Designing a minibinder against MbcA

The target is the mycobacterial cidal antitoxin MbcA from Mycobacterium tuberculosis.

Target sequence: MGVNVLASTVSGAIERLGLTYEEVGDIVDASPRSVARWTAGQVVPQRLNKQRLIELAYVADALAEVLPRDQANVWMFSPNRLLEHRKPADLVRDGEYQRVLALIDAMAEGVFV

Starting binder: GEEERREAVRRMGENLGELAPLVAEVVEESPDASQRESAVNLLDIFLLKLEAVANDEEETIEENDRNYRETRRLLRRLVRRVRRAR

Here is the predicted structure of the unmutated complex.
């Protein structure tokens, strides 16, 4: 009965964007070991980590619709001119994921970033 | 309290009723496995918020409504892509 929807959601985001556990950990402020345990469904994340994982999952799903896996990974970790030269990953870490989604929406409509 | 939690669950149930047909359309009509998977992933994200409410985690109506609107918008865009491809 205990299917861990969060674990499968996180694993899906990792697979879609080619993220390492270290990269996920940097975004959600957790160790790669914690990320591995979450993806294995063995440990439930604390509330703050859970919120960041959900926000990352939104971003990962949206970005996968507009960029191939390798490009999406590079995009997440490269300073972006339209984000005041901040990395999209850093915005997600800082709780500003909605700005990242807005930029992805613009990309999806054919506006280059 | 308990009454606030029940109201939050009711609102999310109504929102789920709005999302489910969109997911069903993509899953039934899209020939692209990536699009079908994306629709399911978006529903899963919505369900994580419902689980948080069920476990008495701190969630505001505004936060839940925002996540619903984000999920709905992305799903509607996906449905539009599916319809254009037909």

The structures and binding effects described here, however plausible, are computed rather than measured.

Round 1 begins with the starting binder as the reference, meaning the best design so far. E57D is worth a look, because it is predicted to impair binding. The binder's Glu57 sits in a loop and forms a salt bridge with target Lys50. Aspartate keeps the charge but is one carbon shorter. Reach or loop shape may matter, though the variant cannot be placed reliably on the target. The swap is dropped.

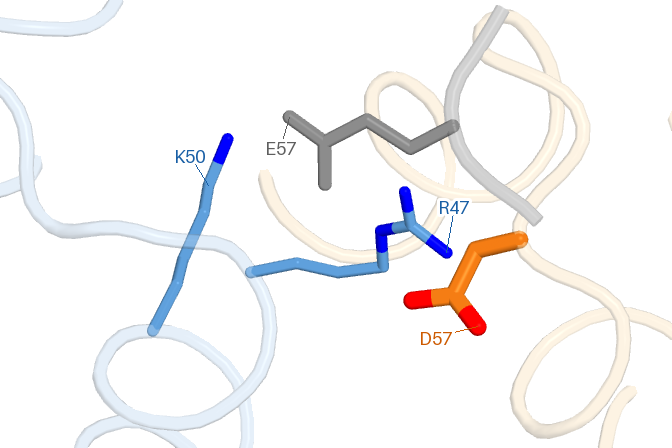
E57D beside target Arg47 and Lys50, with the old side chain gray, the new one orange and target residues blue. Dashes in these pictures mark polar contacts in a single prediction; some don't hold up in repeat predictions, and the text doesn't count them.

With E58Q in round 2, predicted binding holds steady. The binder's Glu58, in helix 3, only grazes target Arg47, whereas glutamine makes a backbone hydrogen bond to it. Elsewhere, salt bridges form from binder Glu37 to target Arg16 and from binder Glu51 to target Lys50, while binder Glu57 loses its bridge. Gains and losses seem to cancel, and the reference stays.

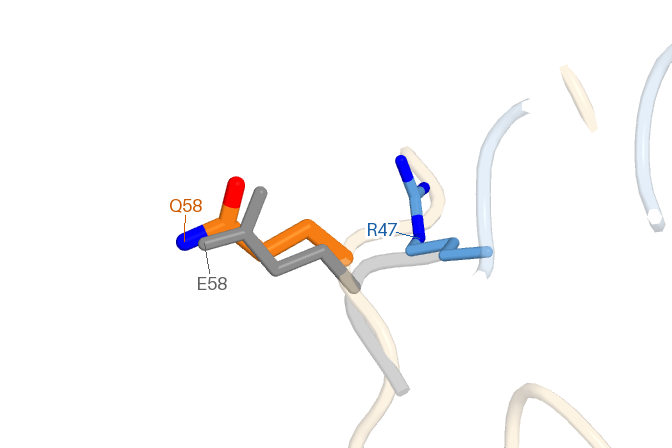
E58Q beside target Arg47.

In round 3, the computed affinity of S38Y+D44W+L74H declines relative to the reference. Beforehand, binder Ser38 hydrogen bonds to target Asp61, while binder Asp44 and Leu74 rest against target Val5 and Ala62, respectively. Each swap introduces a ring, so crowding is plausible, but there is no dependable structure and the effects cannot be separated. None is kept.

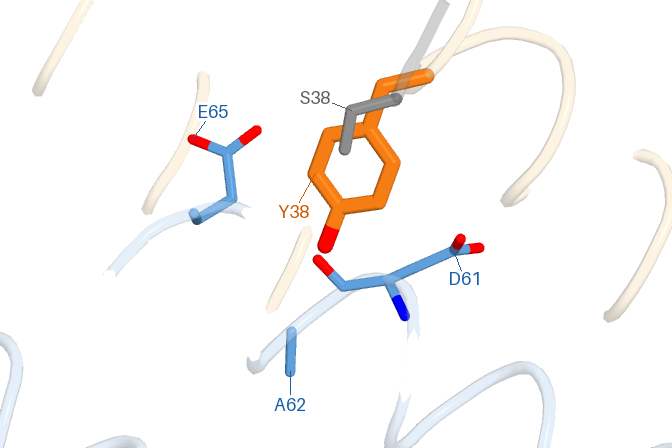
S38Y with target Asp61, Ala62 and Glu65.

In round 4's S34G+E70L+A85V variant, the modelled interaction is weakened. In the reference, binder Ser34 brushes target Glu65, binder Glu70 lies against target Tyr97, and binder Ala85 has no lasting partner. Glycine and valine both tend to suit helices less well than the residues they replace, which could contribute. The variant's placement is uncertain, and the set is discarded.

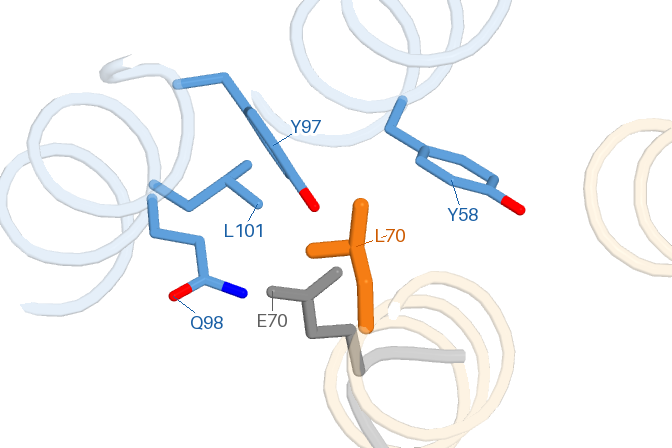
E70L with target Tyr58, Tyr97, Gln98 and Leu101.

E70F, applied in round 5, yields a binder predicted to be equivalent to the reference. An aromatic ring in helix 3 might seem a natural partner for target Tyr97, which the original glutamate leans on. No trustworthy arrangement emerges to show such a pairing, however, and the swap is not adopted.

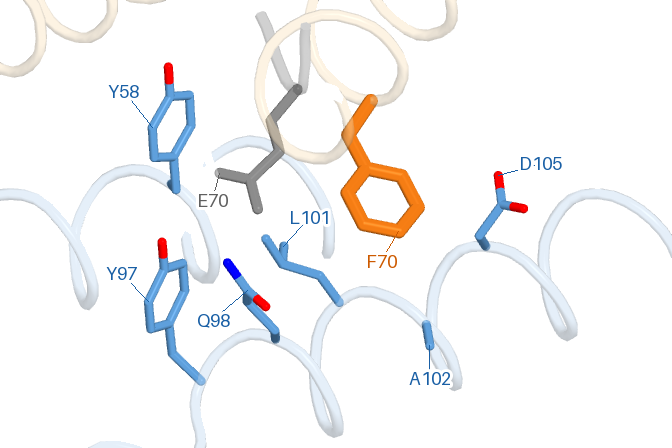
E70F among target residues including Tyr58, Tyr97, Gln98 and Leu101.

In round 6, the S38Y variant's predicted binding underperforms the reference. This isolates one swap from round 3 and shows that it is harmful alone, without clearing the others. Tyrosine retains a hydroxyl but holds it much farther from helix 2, so it probably cannot reproduce serine's close hydrogen bond to target Asp61. The new contacts are unresolved, and serine stays.

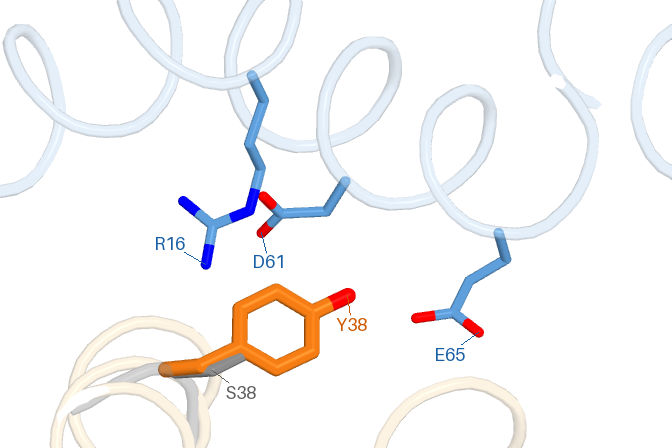
S38Y with target Arg16, Asp61 and Glu65, the old binder laid onto the new pose.

Round 7's L42H deserves a look, because it impairs binding in the model. The binder's Leu42, one turn farther along helix 2, also lies against target Asp61. Histidine could in principle hydrogen bond to an acid, but no clear binding mode appears. Leucine's shape and nonpolar surface may matter more here, and it is retained.

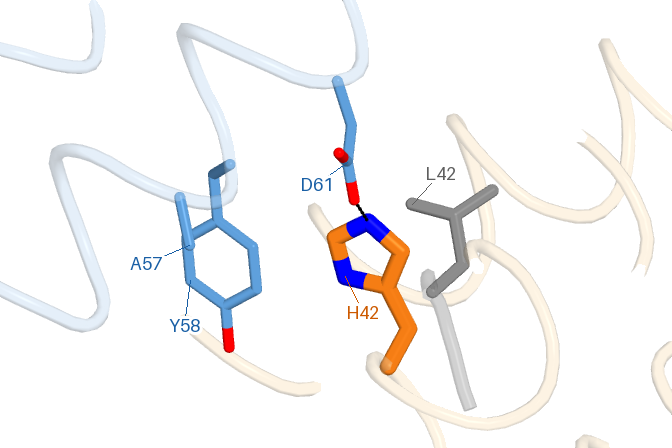
L42H with target Ala57, Tyr58 and Asp61.

In silico, the affinity of round 8's I45F variant falls below that of the reference. The binder's Ile45, in helix 2, nestles against target Ala57 and Tyr58. Phenylalanine is also hydrophobic, but its large, flat ring may not fit the same space. No reliable complex is available to check this, and isoleucine remains.

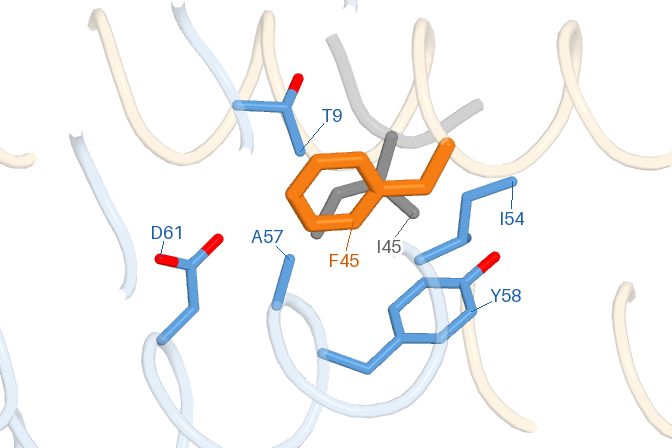
I45F with target Thr9, Ile54, Ala57, Tyr58 and Asp61.

In the D65E variant of round 9, the predicted interaction is preserved. Neither acid at this helix 3 position keeps contact with MbcA. Elsewhere, binder Arg77 meets target Ala108 and binder Arg84 forms a salt bridge with target Glu109, but these additions bring no evident advantage. The reference is unchanged.

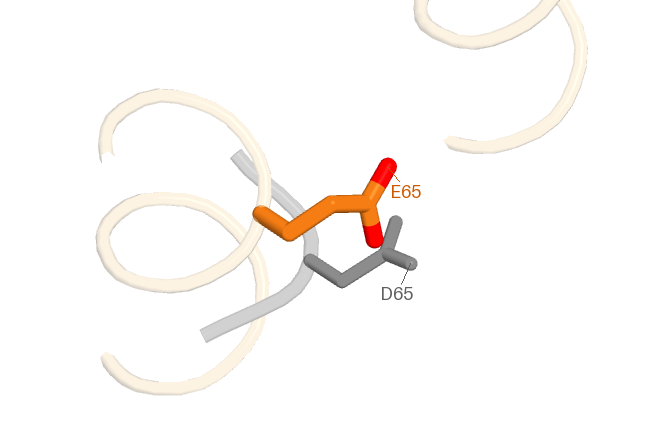
D65E, with no target residue close enough to be drawn.

K49A, applied in round 10, yields what is predicted to be a tighter binder. The binder's Lys49, in helix 2, hydrogen bonds to target Gln51. Alanine gives up that bond and only skims target Ile54, while binder Arg77 settles against target Ala108. That last contact also appears in round 9 without benefit, so the contacts explain little. Perhaps removing a long, charged chain near a hydrophobic residue helps, or alanine steadies the helix. This variant becomes the reference.

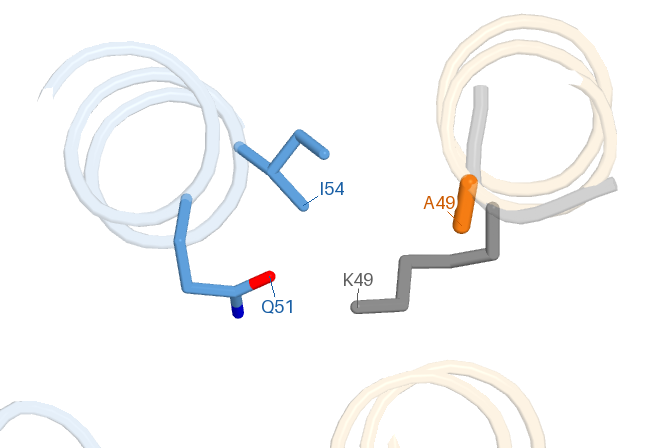
K49A with target Gln51 and Ile54.

In round 11, the L78Q variant's computed binding parallels the reference. Leucine and glutamine at this helix 3 position both make only glancing contact with target Glu65, which suggests that little depends on it. Binder Glu57 gains a salt bridge to target Arg47, while binder Arg77 leaves target Ala108, among other shifts. The swap is set aside.

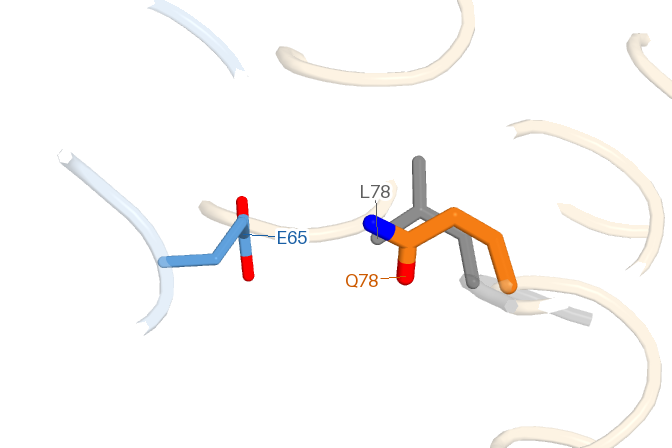
L78Q beside target Glu65.

Round 12's T60F is worth a look, because it is predicted to improve binding. The binder's Thr60, early in helix 3, has no steady partner. Phenylalanine reaches target Arg47, Lys50, Gln51 and Ile54, and binder Asn67 gains a hydrogen bond to target Gln51. Arginine and lysine have long hydrocarbon stems which, together with isoleucine, can offer a ring a nonpolar bed. The added bulk probably helps by covering unused surface. T60F joins K49A in the reference.

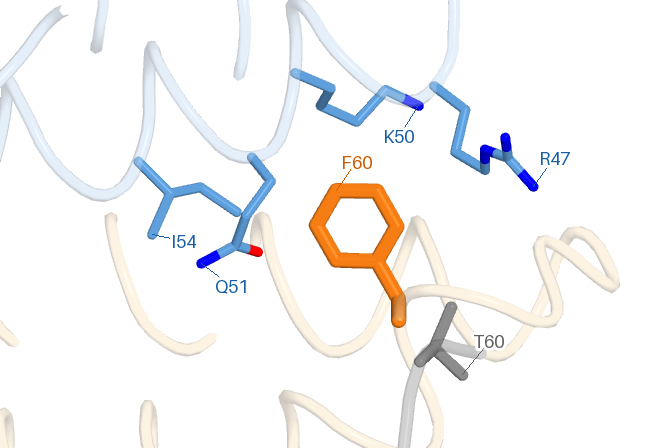
T60F with target Arg47, Lys50, Gln51 and Ile54.

With E70N in round 13, predicted binding improves. In the current reference, binder Glu70 lies against target Tyr58 and Tyr97 and hydrogen bonds to target Gln98. Asparagine stays against Tyr58 and moves the hydrogen bond to Tyr97. Binder Arg66 and Leu74 gain contact with target Gln98 and Ala62, respectively, though some contacts with target Arg47 and Gln51 lapse. Since phenylalanine brings no gain in round 5, a compact, neutral polar group may suit this spot better than bulk. E70N is carried forward.

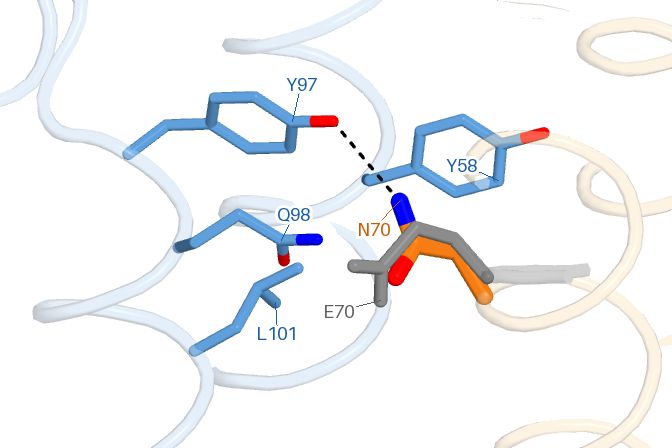
E70N with target Tyr58, Tyr97, Gln98 and Leu101.

In round 14, the computed affinity of E29R+E57D+T71A drops far below that of the reference. Binder position 29, in helix 1, has no steady target contact either way. Shortening binder Glu57 loses its hold on target Arg47 and Lys50, and replacing binder Thr71 removes the hydroxyl that bonds to target Tyr58. E57D is unfavorable alone in round 1, and T71A may add to the damage, but their shares are unknown. All are dropped.

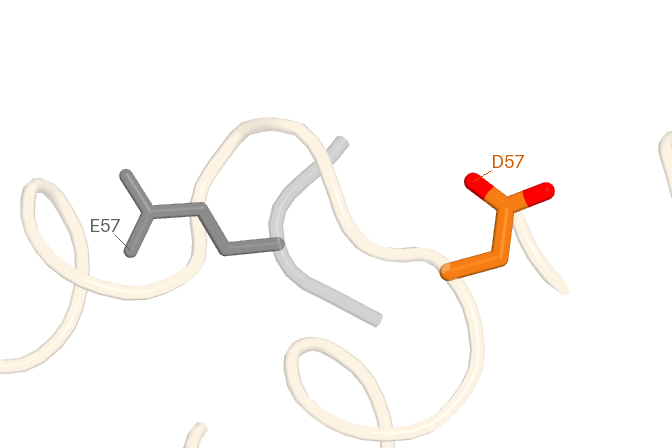
E57D, with the old binder laid onto the new pose and no target residue near enough to be drawn.

In round 15's S34K+E57Q+R81N variant, the modelled interaction is preserved. The binder's new Lys34 hydrogen bonds to the backbone of target Ala64. Binder Gln57 gives up the salt bridge to target Lys50, and binder Asn81 replaces arginine's bridge to target Glu65 with a hydrogen bond. Either these bridges are dispensable or new contacts compensate, including a bridge from binder Glu63 to target Arg47. The reference stands.

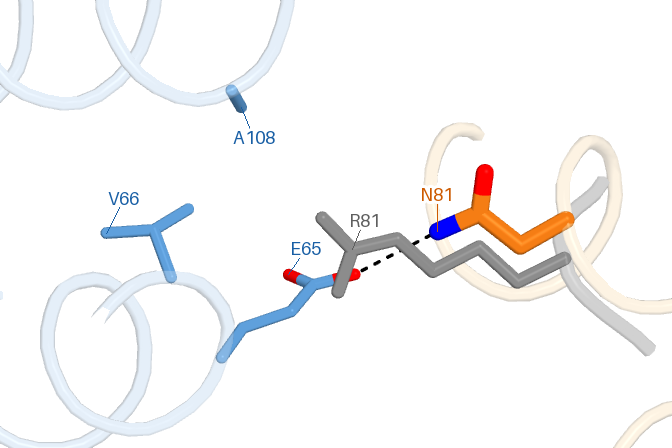
R81N with target Glu65, Val66 and Ala108.

S38Y+L48W+L74I, applied in round 16, yields a far looser binder in the prediction. The binder's Leu48 fits among target Val5, Leu6, Thr9 and Ile54, a largely hydrophobic patch that tryptophan may overfill. L74I alters the branching against target Ala62, and S38Y is already unfavorable alone. With no credible structure for the variant, the large loss cannot be apportioned. Nothing is kept.

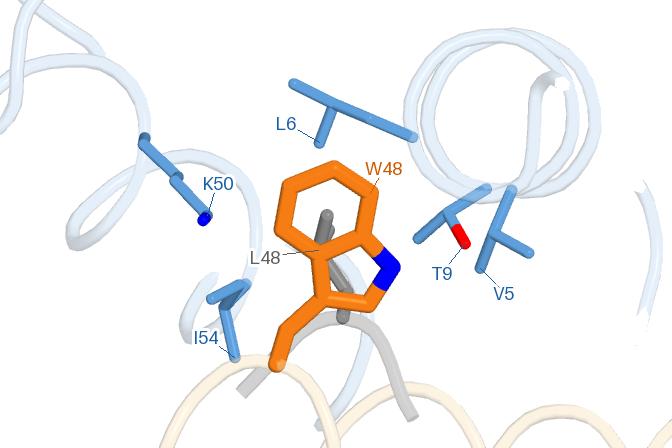
L48W with target Val5, Leu6, Thr9, Lys50 and Ile54.

In round 17, the F46Y+D56G+E59D variant's predicted binding slightly outperforms the reference. Binder position 46 only brushes target Tyr58 with either ring, and loop position 56 has no steady partner before or after. Binder Asp59 keeps glutamate's contact with target Arg47 and adds a salt bridge, while binder Arg66 gains contact with target Tyr97. The new charge pair is a plausible cause, although glycine might also relax the loop. No swap is tested alone, and all three enter the reference.

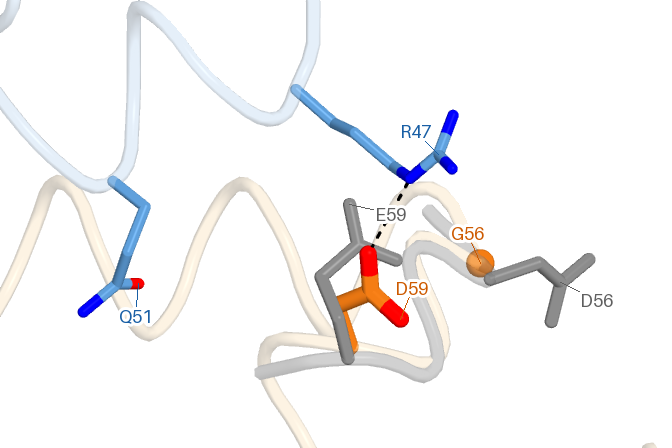
E59D and D56G with target Arg47 and Gln51.

Round 18 brings D44A, with which predicted binding holds steady. The binder's Asp44, in helix 2, now sits at the fringe of target Val5, Ser8 and Thr9, and alanine remains in faint contact with Val5 and Thr9. Contacts elsewhere shift without a net effect. The acid appears to contribute little, but removing it gains nothing, so the swap is left out.

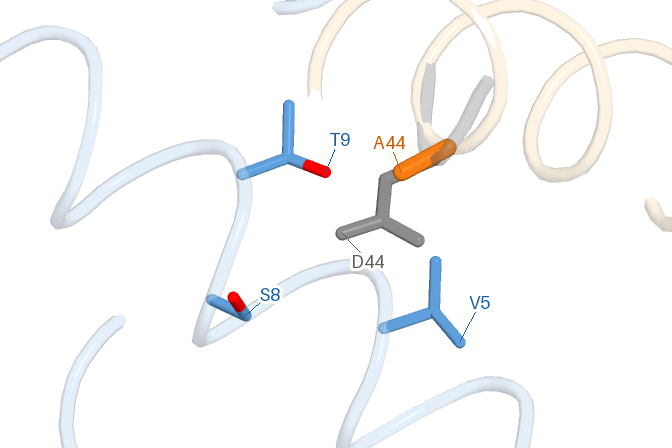
D44A with target Val5, Ser8 and Thr9.

Round 19's R77N merits a look, because it is predicted to impair binding. The binder's Arg77, in helix 3, forms a salt bridge with target Asp105 and lies along target Ala108. Asparagine offers only a hydrogen bond to Asp105, and binder Asn41 loses its contacts with target Arg16 and Asp61. New contacts with target Glu65 and Lys50 apparently cannot make up for arginine's charge and reach. Arginine stays.

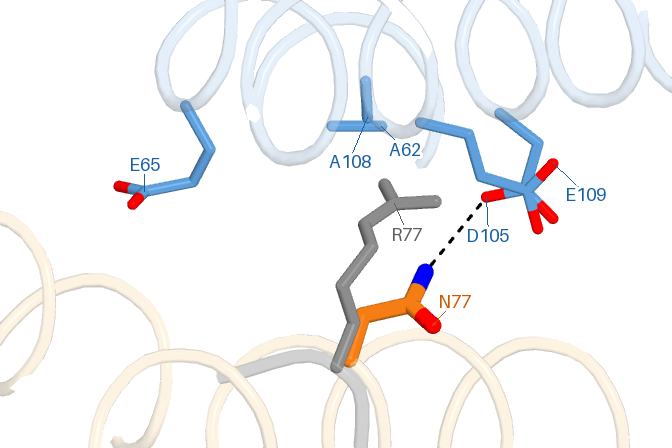
R77N with target Ala62, Glu65, Asp105, Ala108 and Glu109.

The best design overall is the reference from round 17. It carries F46Y+K49A+D56G+E59D+T60F+E70N, is predicted to bind far better than the starting binder, and has a confidently modelled interface.

Final binder: GEEERREAVRRMGENLGELAPLVAEVVEESPDASQRESAVNLLDIYLLALEAVANGEEDFIEENDRNYRNTRRLLRRLVRRVRRAR

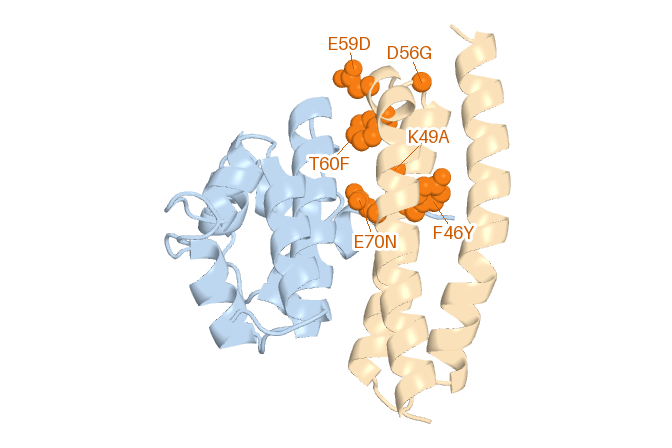
The whole final complex, with the target pale blue, the binder pale orange and the side chains that differ from the start as orange spheres.

The predictions favor a binder that meets MbcA with helices 2 and 3. On helix 2, they favor aliphatic side chains of moderate size: Leu42 against target Tyr58 and Asp61, Ile45 against target Ala57 and Tyr58, and Leu48 against target Leu6, Thr9 and Ile54. The binder's small polar Ser38 and Asn41 hydrogen bond to target Asp61, and alanine is preferred to lysine at position 49.

On helix 3, they favor an aromatic ring at position 60, over target Lys50, Gln51 and Ile54, and neutral polar residues (Asn67, Asn70 and Thr71) around target Tyr58, with Asn70 also bonding to target Tyr97. Complementary charges flank this center. Binder Glu57 in the preceding loop and Asp59 pair with target Lys50 and Arg47, while binder Arg73, Arg77, Arg80 and Arg81 face the target's acidic Asp105, Glu109 and Glu65. Among these arginines, Arg77 has the most direct support.

The predictions argue against tyrosine at binder position 38, histidine at 42, phenylalanine at 45, aspartate at 57 and asparagine at 77. Tryptophan at 48 and alanine at 71 are suspect too, though tested only alongside other swaps. Extra bulk is favored where it reaches unused target surface, and is best avoided where a side chain already fits closely.